# Fitting a nanobody to a glutaredoxin

A tryptophan, with its broad indole ring, sits on a helix of this target, a glutaredoxin from Oscillospiraceae. Around it lie acidic and small nonpolar side chains, and the binder facing them is a nanobody (VHH).

Target sequence: MKATIYGTLICPDCVELKEWLGAHPEKIGWTWVDITESTQNLKDFLAVRDKSHVFDDVRAAGNIGIPCFVMENGQVVLDAEQACTMLDTAQGE

Starting nanobody: QVQLQESGGGLVQPGGSLRLSCAASGTDLSKHANGWYRQAPGKERELVASIFKGGLPGYAESVEGRFTISRDNVKNTLYLQMNSLKPEDTAMYYCRDFRYRSWGQGTQVTVSS

A model of the two together, with the target as the first chain:
């Protein structure tokens, strides 16, 4: 299973995640999209954030909701440890 | 100020085991991801094991199945259990809280017959 990860290294949670992923470079299929690198990357993230009900509380609290995992099956996951568990389990099969 | 104190290194025969410890102060390791790096002579520092705040571990391919990362949240201490050690595991080992850029002084592991 692969995932697209939306984030930015300005965000401390994203920095921690990216460093943790360094011990899994060949086991977890992931693509990093930096939402602060271009307006297109930001628009791609906002298309997910505006549509998915997973962000309901995030939107209400005025939070960004990163890092954000979009799994290849379309599932959106905001808890990084849960997402990485899902990806790690899929690789072990 | 974040301080990290590694210990538990030493000289060990191939196939042997060591347990490294990293006592942290100035940060709560249970709130962040953390991990172990190593640096062999003439090589770049590499991440060998990491752990999420909830305990999900990750391992470099070269150590998977042989090394186990763990954390004692009460003692604010990170551990690396190293089994089936090989000469290529010889390196200075450093722990790191991934929230901060600081490094400890490291602990030397030497695997030699």
């Amino acid at each position: 299973m692969k995932a697209t990860i939306y984030g930015t290294l300005i965000c401390p949670d994203c920095v921690e995640l990216k460093e943790w992923l360094g011990a899994h470079p060949e086991k977890i299929g992931w693509t990093w999209v930096d939402i602060t690198e271009s307006t297109q990357n930001l628009k791609d993230f906002l298309a997910v954030r505006d549509k998915s009900h997973v962000f309901d509380d995030v939107r209400a609290a005025g939070n960004i909701g990163i890092p954000c995992f979009v799994m290849e099956n379309g599932q959106v996951v905001l808890d990084a440890e849960q997402a990485c568990t899902m990806l790690d389990t899929a690789q072990g099969e | 100020q974040v301080q990290l104190q590694e210990s538990g290194g030493g000289l060990v025969q191939p196939g042997g085991s060591l347990r490294l410890s990293c006592a942290a102060s100035g940060t709560d390791l249970s709130k962040h991801a953390n991990g172990w790096y190593r640096q062999a002579p003439g090589k770049e520092r590499e991440l060998v094991a990491s752990i999420f705040k909830g305990g999900l571990p990750g391992y470099a391919e070269s150590v998977e199945g042989r090394f186990t990362i763990s954390r004692d949240n009460v003692k604010n201490t990170l551990y690396l259990q190293m089994n089936s050690l090989k000469p290529e595991d010889t390196a200075m080992y450093y722990c790191r809280d991934f929230r901060y850029r600081s490094w400890g002084q490291g602990t030397q592991v030497t695997v030699s017959s």

All structures and binding outcomes here are predictions from modelled interfaces, not measurements. Numbering runs sequentially along each chain and follows no antibody scheme.

The tryptophan is the target's W20. At the start, the binder's S50, F52 and L56 in CDR2 and F98 in CDR3 surround it, while CDR1 meets target E16 and the binder's Y37 and R96 reach target E19. Each step mutates the template, the best design so far, and is compared with it.

## Step 1: P to L at position 57

Does this CDR2 mutation make binding tighter, looser or the same?

Result: Looser, by prediction. The binder's P57 grazes target W20 and H24, whereas leucine grazes only W20. Binder S50 also loses its hydrogen bond to the W20 backbone. Proline's rigid ring may help hold the loop in shape. The template keeps P57.

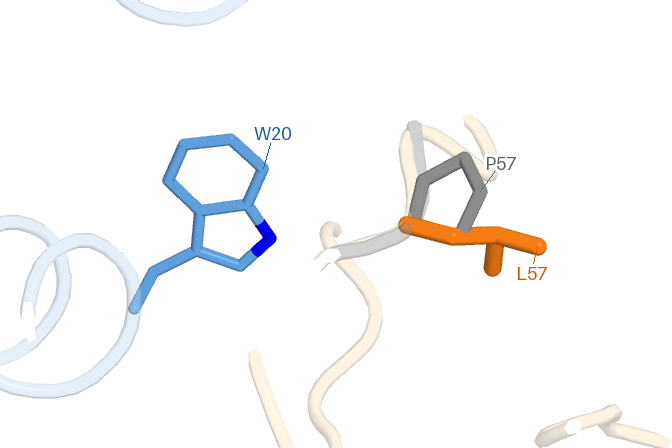
P to L at position 57 near target W20, with the old side chain gray, the new one orange and target residues blue. Here and below, any dashes link polar atoms that lie close in one sampled model; the discussion ignores those that don't recur across predictions.

## Step 2: A to H at position 33

Is this CDR1 mutation favourable or unfavourable for binding?

Result: Favourable in the model. The binder's A33 offers target E16 only a backbone hydrogen bond. Histidine keeps that bond and also rests against E16. A larger, polar ring plausibly suits this acidic neighbour, covering surface that a methyl group cannot reach. H33 joins the template.

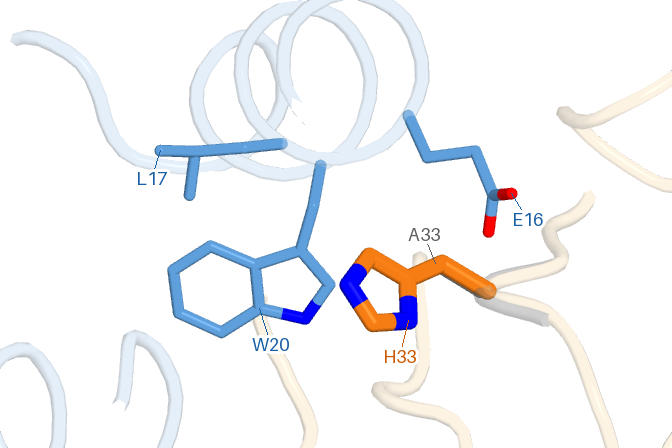
A to H at position 33, with target E16, L17 and W20.

## Step 3: L to F at position 56 and R to Y at position 99

Does this pair bring a gain in affinity?

Result: No, predicted affinity falls sharply. In the template, binder L56 lies against target W20, E81 and C84, while R99 touches P12 and forms salt bridges with D13 and E16. The mutant has no reliable placement, so its contacts are unknown. Tyrosine lacks the positive charge and phenylalanine may crowd the site, but either could be responsible. Both are dropped.

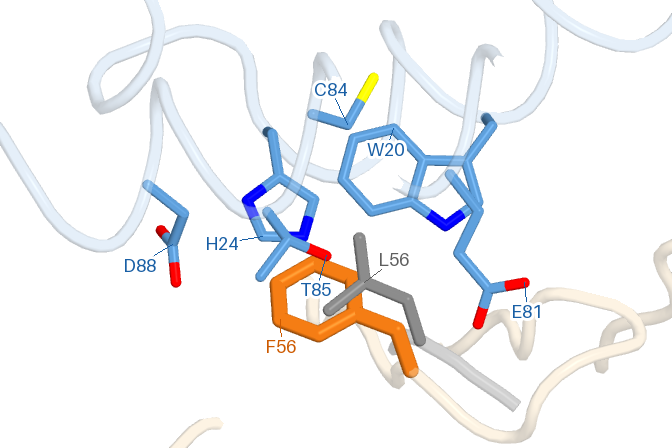
L to F at position 56, with target W20, E81, C84 and nearby residues.

## Step 4: F to L at position 52 and G to H at position 58

Will the target be bound less tightly after these CDR2 mutations?

Result: Yes, much less tightly, the model predicts. Binder F52 spans target L17, W20, A80, E81 and C84, and G58 only brushes W20, A23 and H24. The mutant cannot be placed with confidence. Leucine may fill its space poorly, or histidine may be too bulky for its own. The template stands.

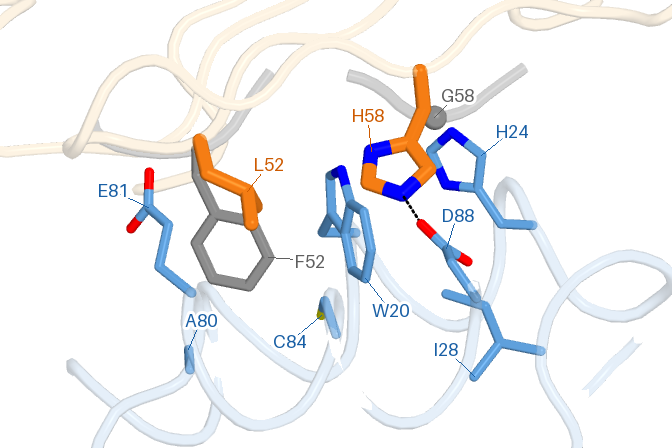
F to L at position 52 and G to H at position 58, with target residues including W20, H24 and C84.

## Step 5: F to M at position 52 and R to K at position 96

Do these mutations help or hurt?

Result: They help predicted binding. Binder M52 gives up phenylalanine's contact with target L17 but keeps W20, A80, E81 and C84. In CDR3, K96 preserves the salt bridge to target E19, and binder H33 now reaches W20. Flexible methionine may settle more easily into this largely nonpolar patch, though the gain cannot be assigned to either mutation alone. Both enter the template.

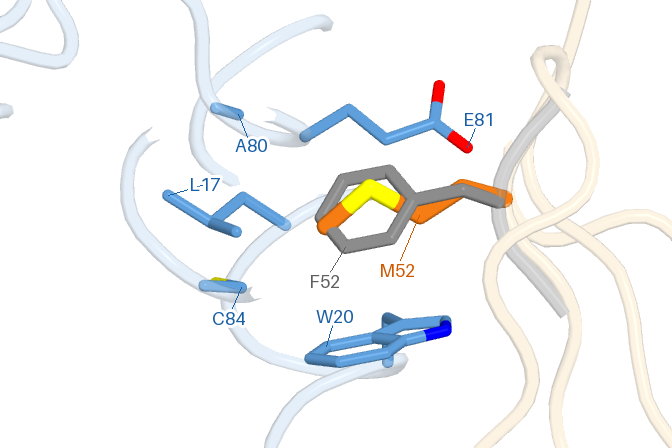
F to M at position 52, with target L17, W20, A80, E81 and C84.

## Step 6: S to K at position 50

Is binding tighter, looser or the same with this CDR2 mutation?

Result: Far looser in the prediction. Binder S50 hydrogen-bonds to both the backbone and the ring of target W20. Lysine keeps the backbone bond, loses the ring bond and extends to H24. Binder Y37 loses its bond to target E19, L56 loses its backbone bond to W20, and binder D97 comes near the like-charged E16. The long chain probably disturbs a close fit, and S50 stays.

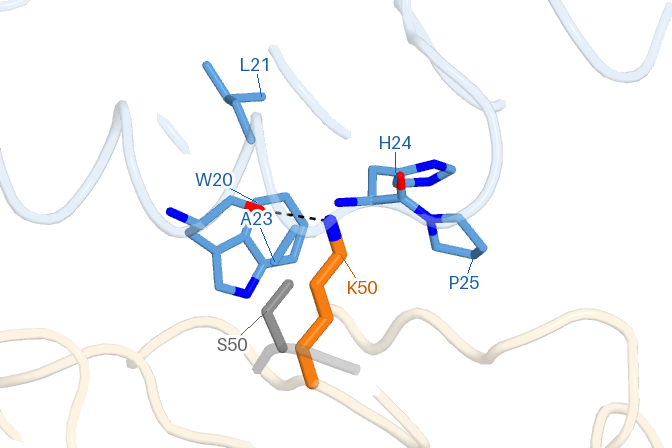
S to K at position 50, with target W20, A23, H24 and their neighbours.

## Step 7: M to L at position 52 and K to R at position 96

Is this pair favourable or unfavourable?

Result: Strongly unfavourable for modelled binding. Binder L52 loses methionine's contact with target A80, while R96 still pairs with E19. Binder H33 leaves target W20, and S50 loses its bond to that residue's backbone. Since earlier templates accommodate R96, suspicion falls on the shorter, branched leucine, but it is not tested alone. M52 and K96 remain.

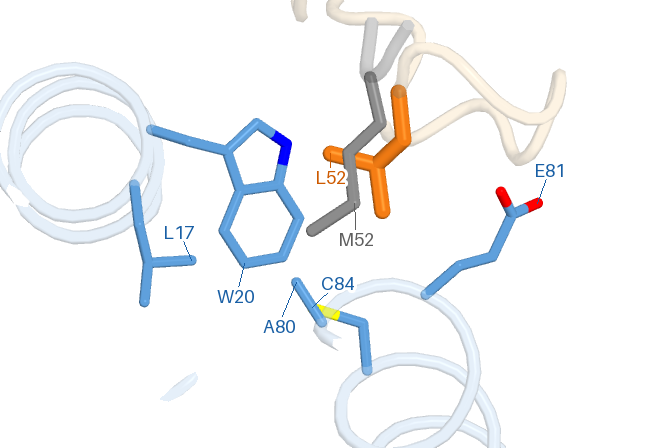
M to L at position 52, with target L17, W20, A80, E81 and C84.

## Step 8: F to N at position 98 and R to Y at position 99

Do these CDR3 mutations raise affinity?

Result: No, they greatly reduce computed affinity. Binder F98 covers target E16, E19 and W20, next to R99 and its salt bridges to D13 and E16. No dependable arrangement emerges for the mutant. Removing a broad nonpolar ring and a positive charge could each be costly here. Neither mutation is kept.

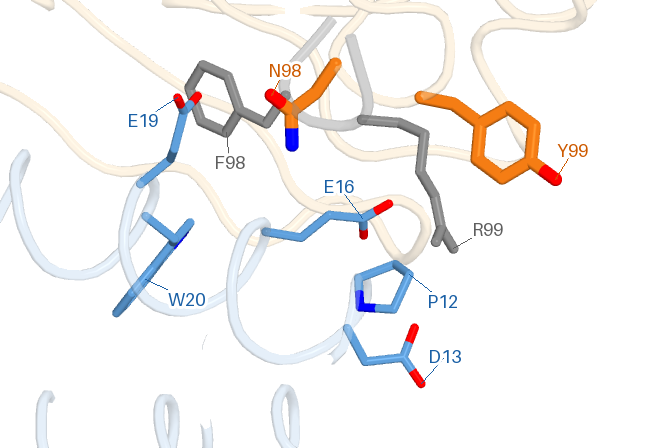
F to N at position 98 and R to Y at position 99, with target P12, D13, E16, E19 and W20.

## Step 9: H to N at position 32

Will this CDR1 mutation leave the target less tightly bound?

Result: Yes, the predicted loss is large. Binder H32 leans on target E16, which the smaller asparagine hardly reaches. Farther away, binder P57 loses a backbone bond to target H24, and binder E64 loses close contact with target K27. Polarity alone seems unable to replace the ring, so H32 stays.

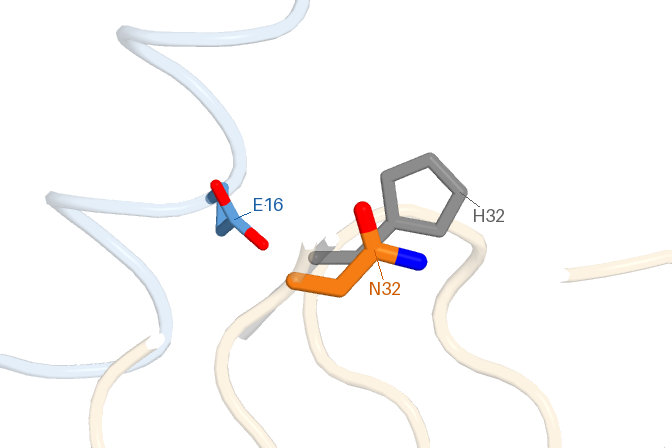
H to N at position 32, beside target E16.

## Step 10: H to S at position 32

Does serine here help or hurt?

Result: It hurts predicted binding badly. Serine also trades histidine's firm contact with target E16 for a glancing one. Binder R99 slips off target P12, and binder E64 again loses close contact with K27. Together with asparagine, this suggests that position 32 needs enough bulk to reach E16. The template is unchanged.

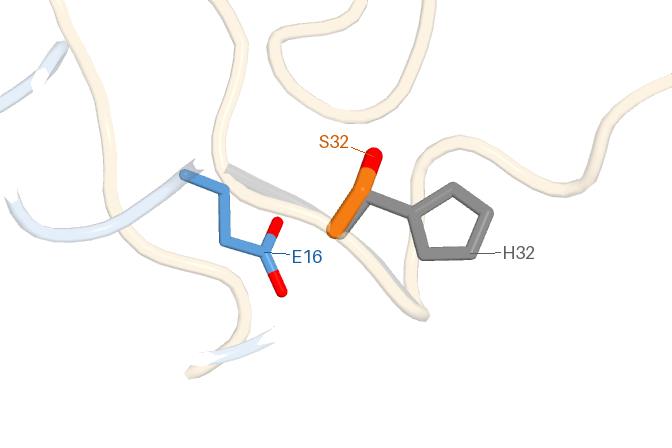
H to S at position 32, beside target E16.

## Step 11: S to D at position 50 and L to A at position 56

What is the verdict on this pair: tighter, looser or the same?

Result: Much looser, as modelled. Binder S50 and L56 both hold target W20 in the template, and the mutant's position on the target is uncertain. Aspartate brings charge beside the indole while alanine removes nonpolar cover, and their effects cannot be separated. Both are discarded.

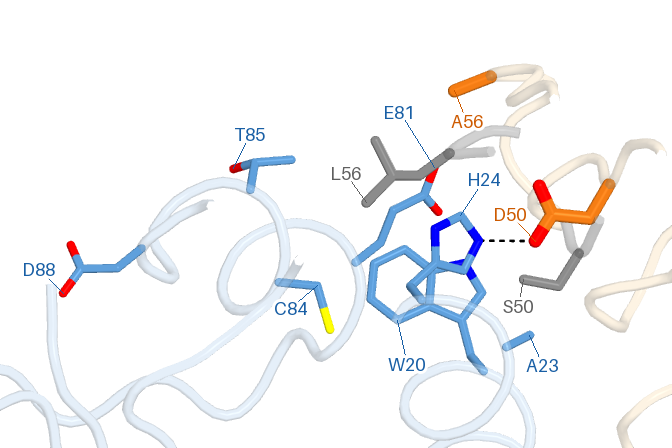
S to D at position 50 and L to A at position 56, with target residues including W20, H24 and E81.

## Step 12: G to L at position 58

Is this CDR2 mutation favourable or unfavourable?

Result: It is predicted to be very unfavourable. Where glycine makes only faint contact, leucine presses on target W20 and H24. Other contacts appear, but binder Y37 loses its bond to target E19, L47 leaves G22, and S50 loses its bond to the W20 backbone. Nonpolar bulk here seems to displace useful interactions. Leucine is not carried forward.

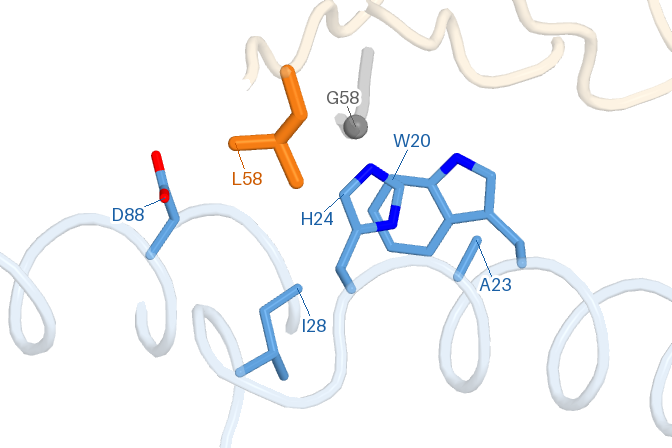
G to L at position 58, with target W20, A23, H24 and nearby residues.

## Step 13: S to D at position 50

Is this mutation, on its own, a gain in affinity?

Result: No, predicted affinity drops steeply. Aspartate hydrogen-bonds to target W20 and H24 but loses serine's bond to the W20 backbone, perhaps because a carboxylate has no hydrogen to donate. The binder shifts. Its K53 gains a salt bridge to target E16, while H32 leaves E16 and Y37 loses its bond to E19. S50 is retained.

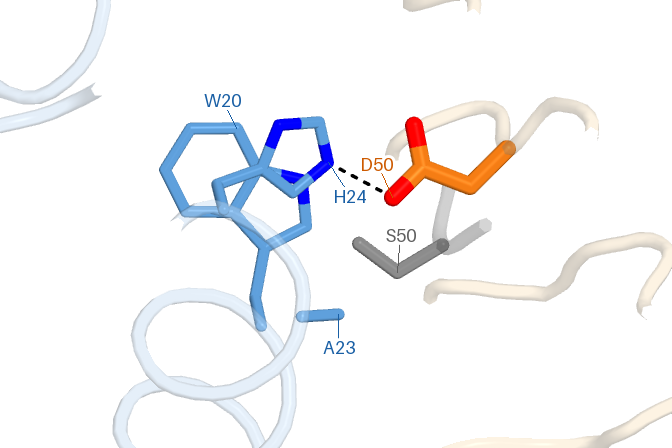
S to D at position 50, with target W20, A23 and H24.

## Step 14: M to W at position 52 and G to R at position 55

Will the target be held less tightly after these CDR2 mutations?

Result: Yes, far less tightly by prediction. Binder M52 fits against target W20, A80, E81 and C84, and the G55 backbone bonds to E81. The model finds no convincing fit for the mutant. Tryptophan may overfill the patch, or the loop may need glycine's flexibility. The template keeps both residues.

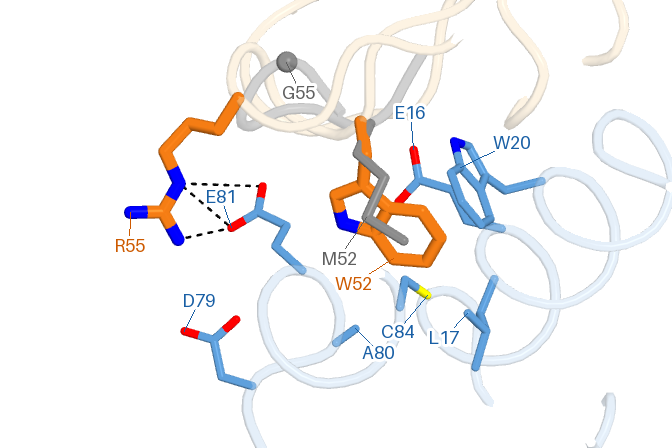
M to W at position 52 and G to R at position 55, with target residues including W20, E81 and C84.

## Step 15: L to R at position 56

Does this CDR2 mutation help or hurt?

Result: It hurts considerably in the model. Arginine keeps leucine's contacts with target E81 and C84, and adds a hydrogen bond to T85 and a salt bridge to D88. However, it abandons W20, and the bonds from binder S50 to the W20 backbone and from Y37 to E19 disappear. The new polar links apparently cannot make up for these losses. L56 stays.

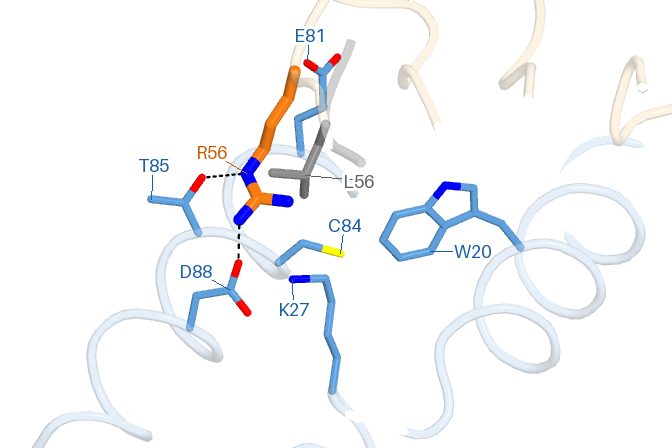
L to R at position 56, with target residues including W20, T85 and D88.

## Step 16: G to N at position 58

Does asparagine here give tighter, looser or the same binding?

Result: Tighter, the model predicts. In place of glycine's light touch, N58 hydrogen-bonds to the backbones of target W20 and L21 and nestles against W20 and A23. Binder Y59 gains a backbone bond to target H24 as P57 loses one. Y59 also gives up its bond to A23, and S50 its bond to the W20 ring. A compact amide can satisfy backbone groups near the helix end, which may explain why it outperforms leucine. N58 joins the template.

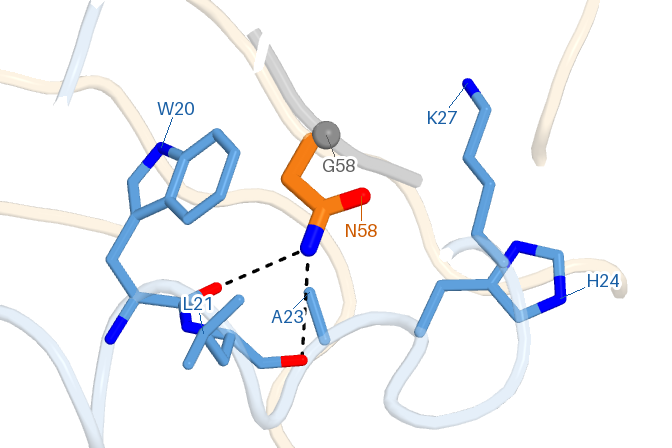
G to N at position 58, with target W20, L21, A23, H24 and K27.

## Step 17: I to L at position 51 and G to F at position 55

Are these CDR2 mutations favourable or unfavourable?

Result: Markedly unfavourable for predicted binding. Binder I51 skims target W20, while leucine makes no lasting contact. F55, like glycine in this template, only grazes E81. The binder shifts, with Y37 losing its bond to target E19 and S50 coming away from W20. The faint contacts at the mutated positions do not explain this, though a change in loop shape might. Neither is kept.

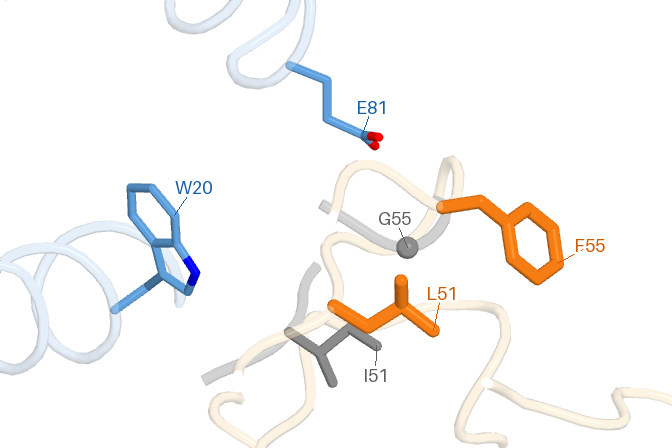
I to L at position 51 and G to F at position 55, with target W20 and E81.

## The best design

The best design carries A to H at position 33, F to M at position 52, G to N at position 58 and R to K at position 96. It is predicted to bind far better than the starting nanobody, and its interface is modelled with confidence.

Final sequence: QVQLQESGGGLVQPGGSLRLSCAASGTDLSKHHNGWYRQAPGKERELVASIMKGGLPNYAESVEGRFTISRDNVKNTLYLQMNSLKPEDTAMYYCKDFRYRSWGQGTQVTVSS

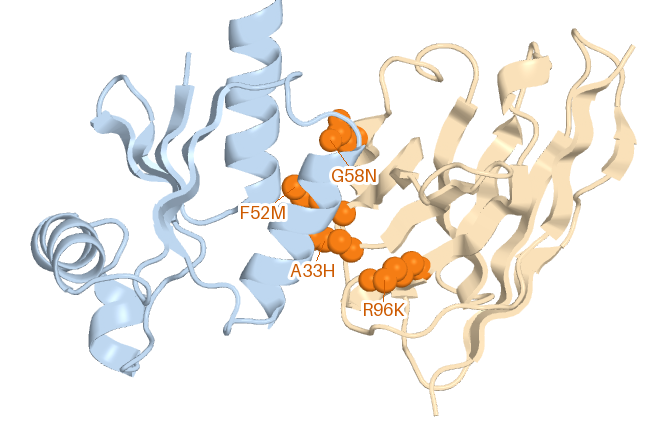
The whole final complex, with the target pale blue, the binder pale orange and side chains that differ from the start shown as orange spheres.

## What this target wants

The predictions favour a close fit around target W20. On the binder, that means nonpolar side chains at 52, 56 and 98 (methionine, leucine and phenylalanine), a small neutral serine at 50, and asparagine at 58 to bond with the target backbone. Proline at 57 appears to support this loop.

Along the target's acidic stretch, they favour histidines at binder positions 32 and 33 against E16, tyrosine at 37 and a positive charge at 96 for E19, and arginine at 99 for D13 and E16. The preferences at 52, 96, 98 and 99 rest on paired mutations, and Y37 is never varied, so these are less certain.

The predictions argue against charge at 50, arginine at 56, leucine at 57 or 58, and small side chains at 32. Be wary of new contacts that cost the hydrogen bonds from Y37 to target E19 or from S50 to the W20 backbone, since those losses repeatedly accompany weaker predicted binding.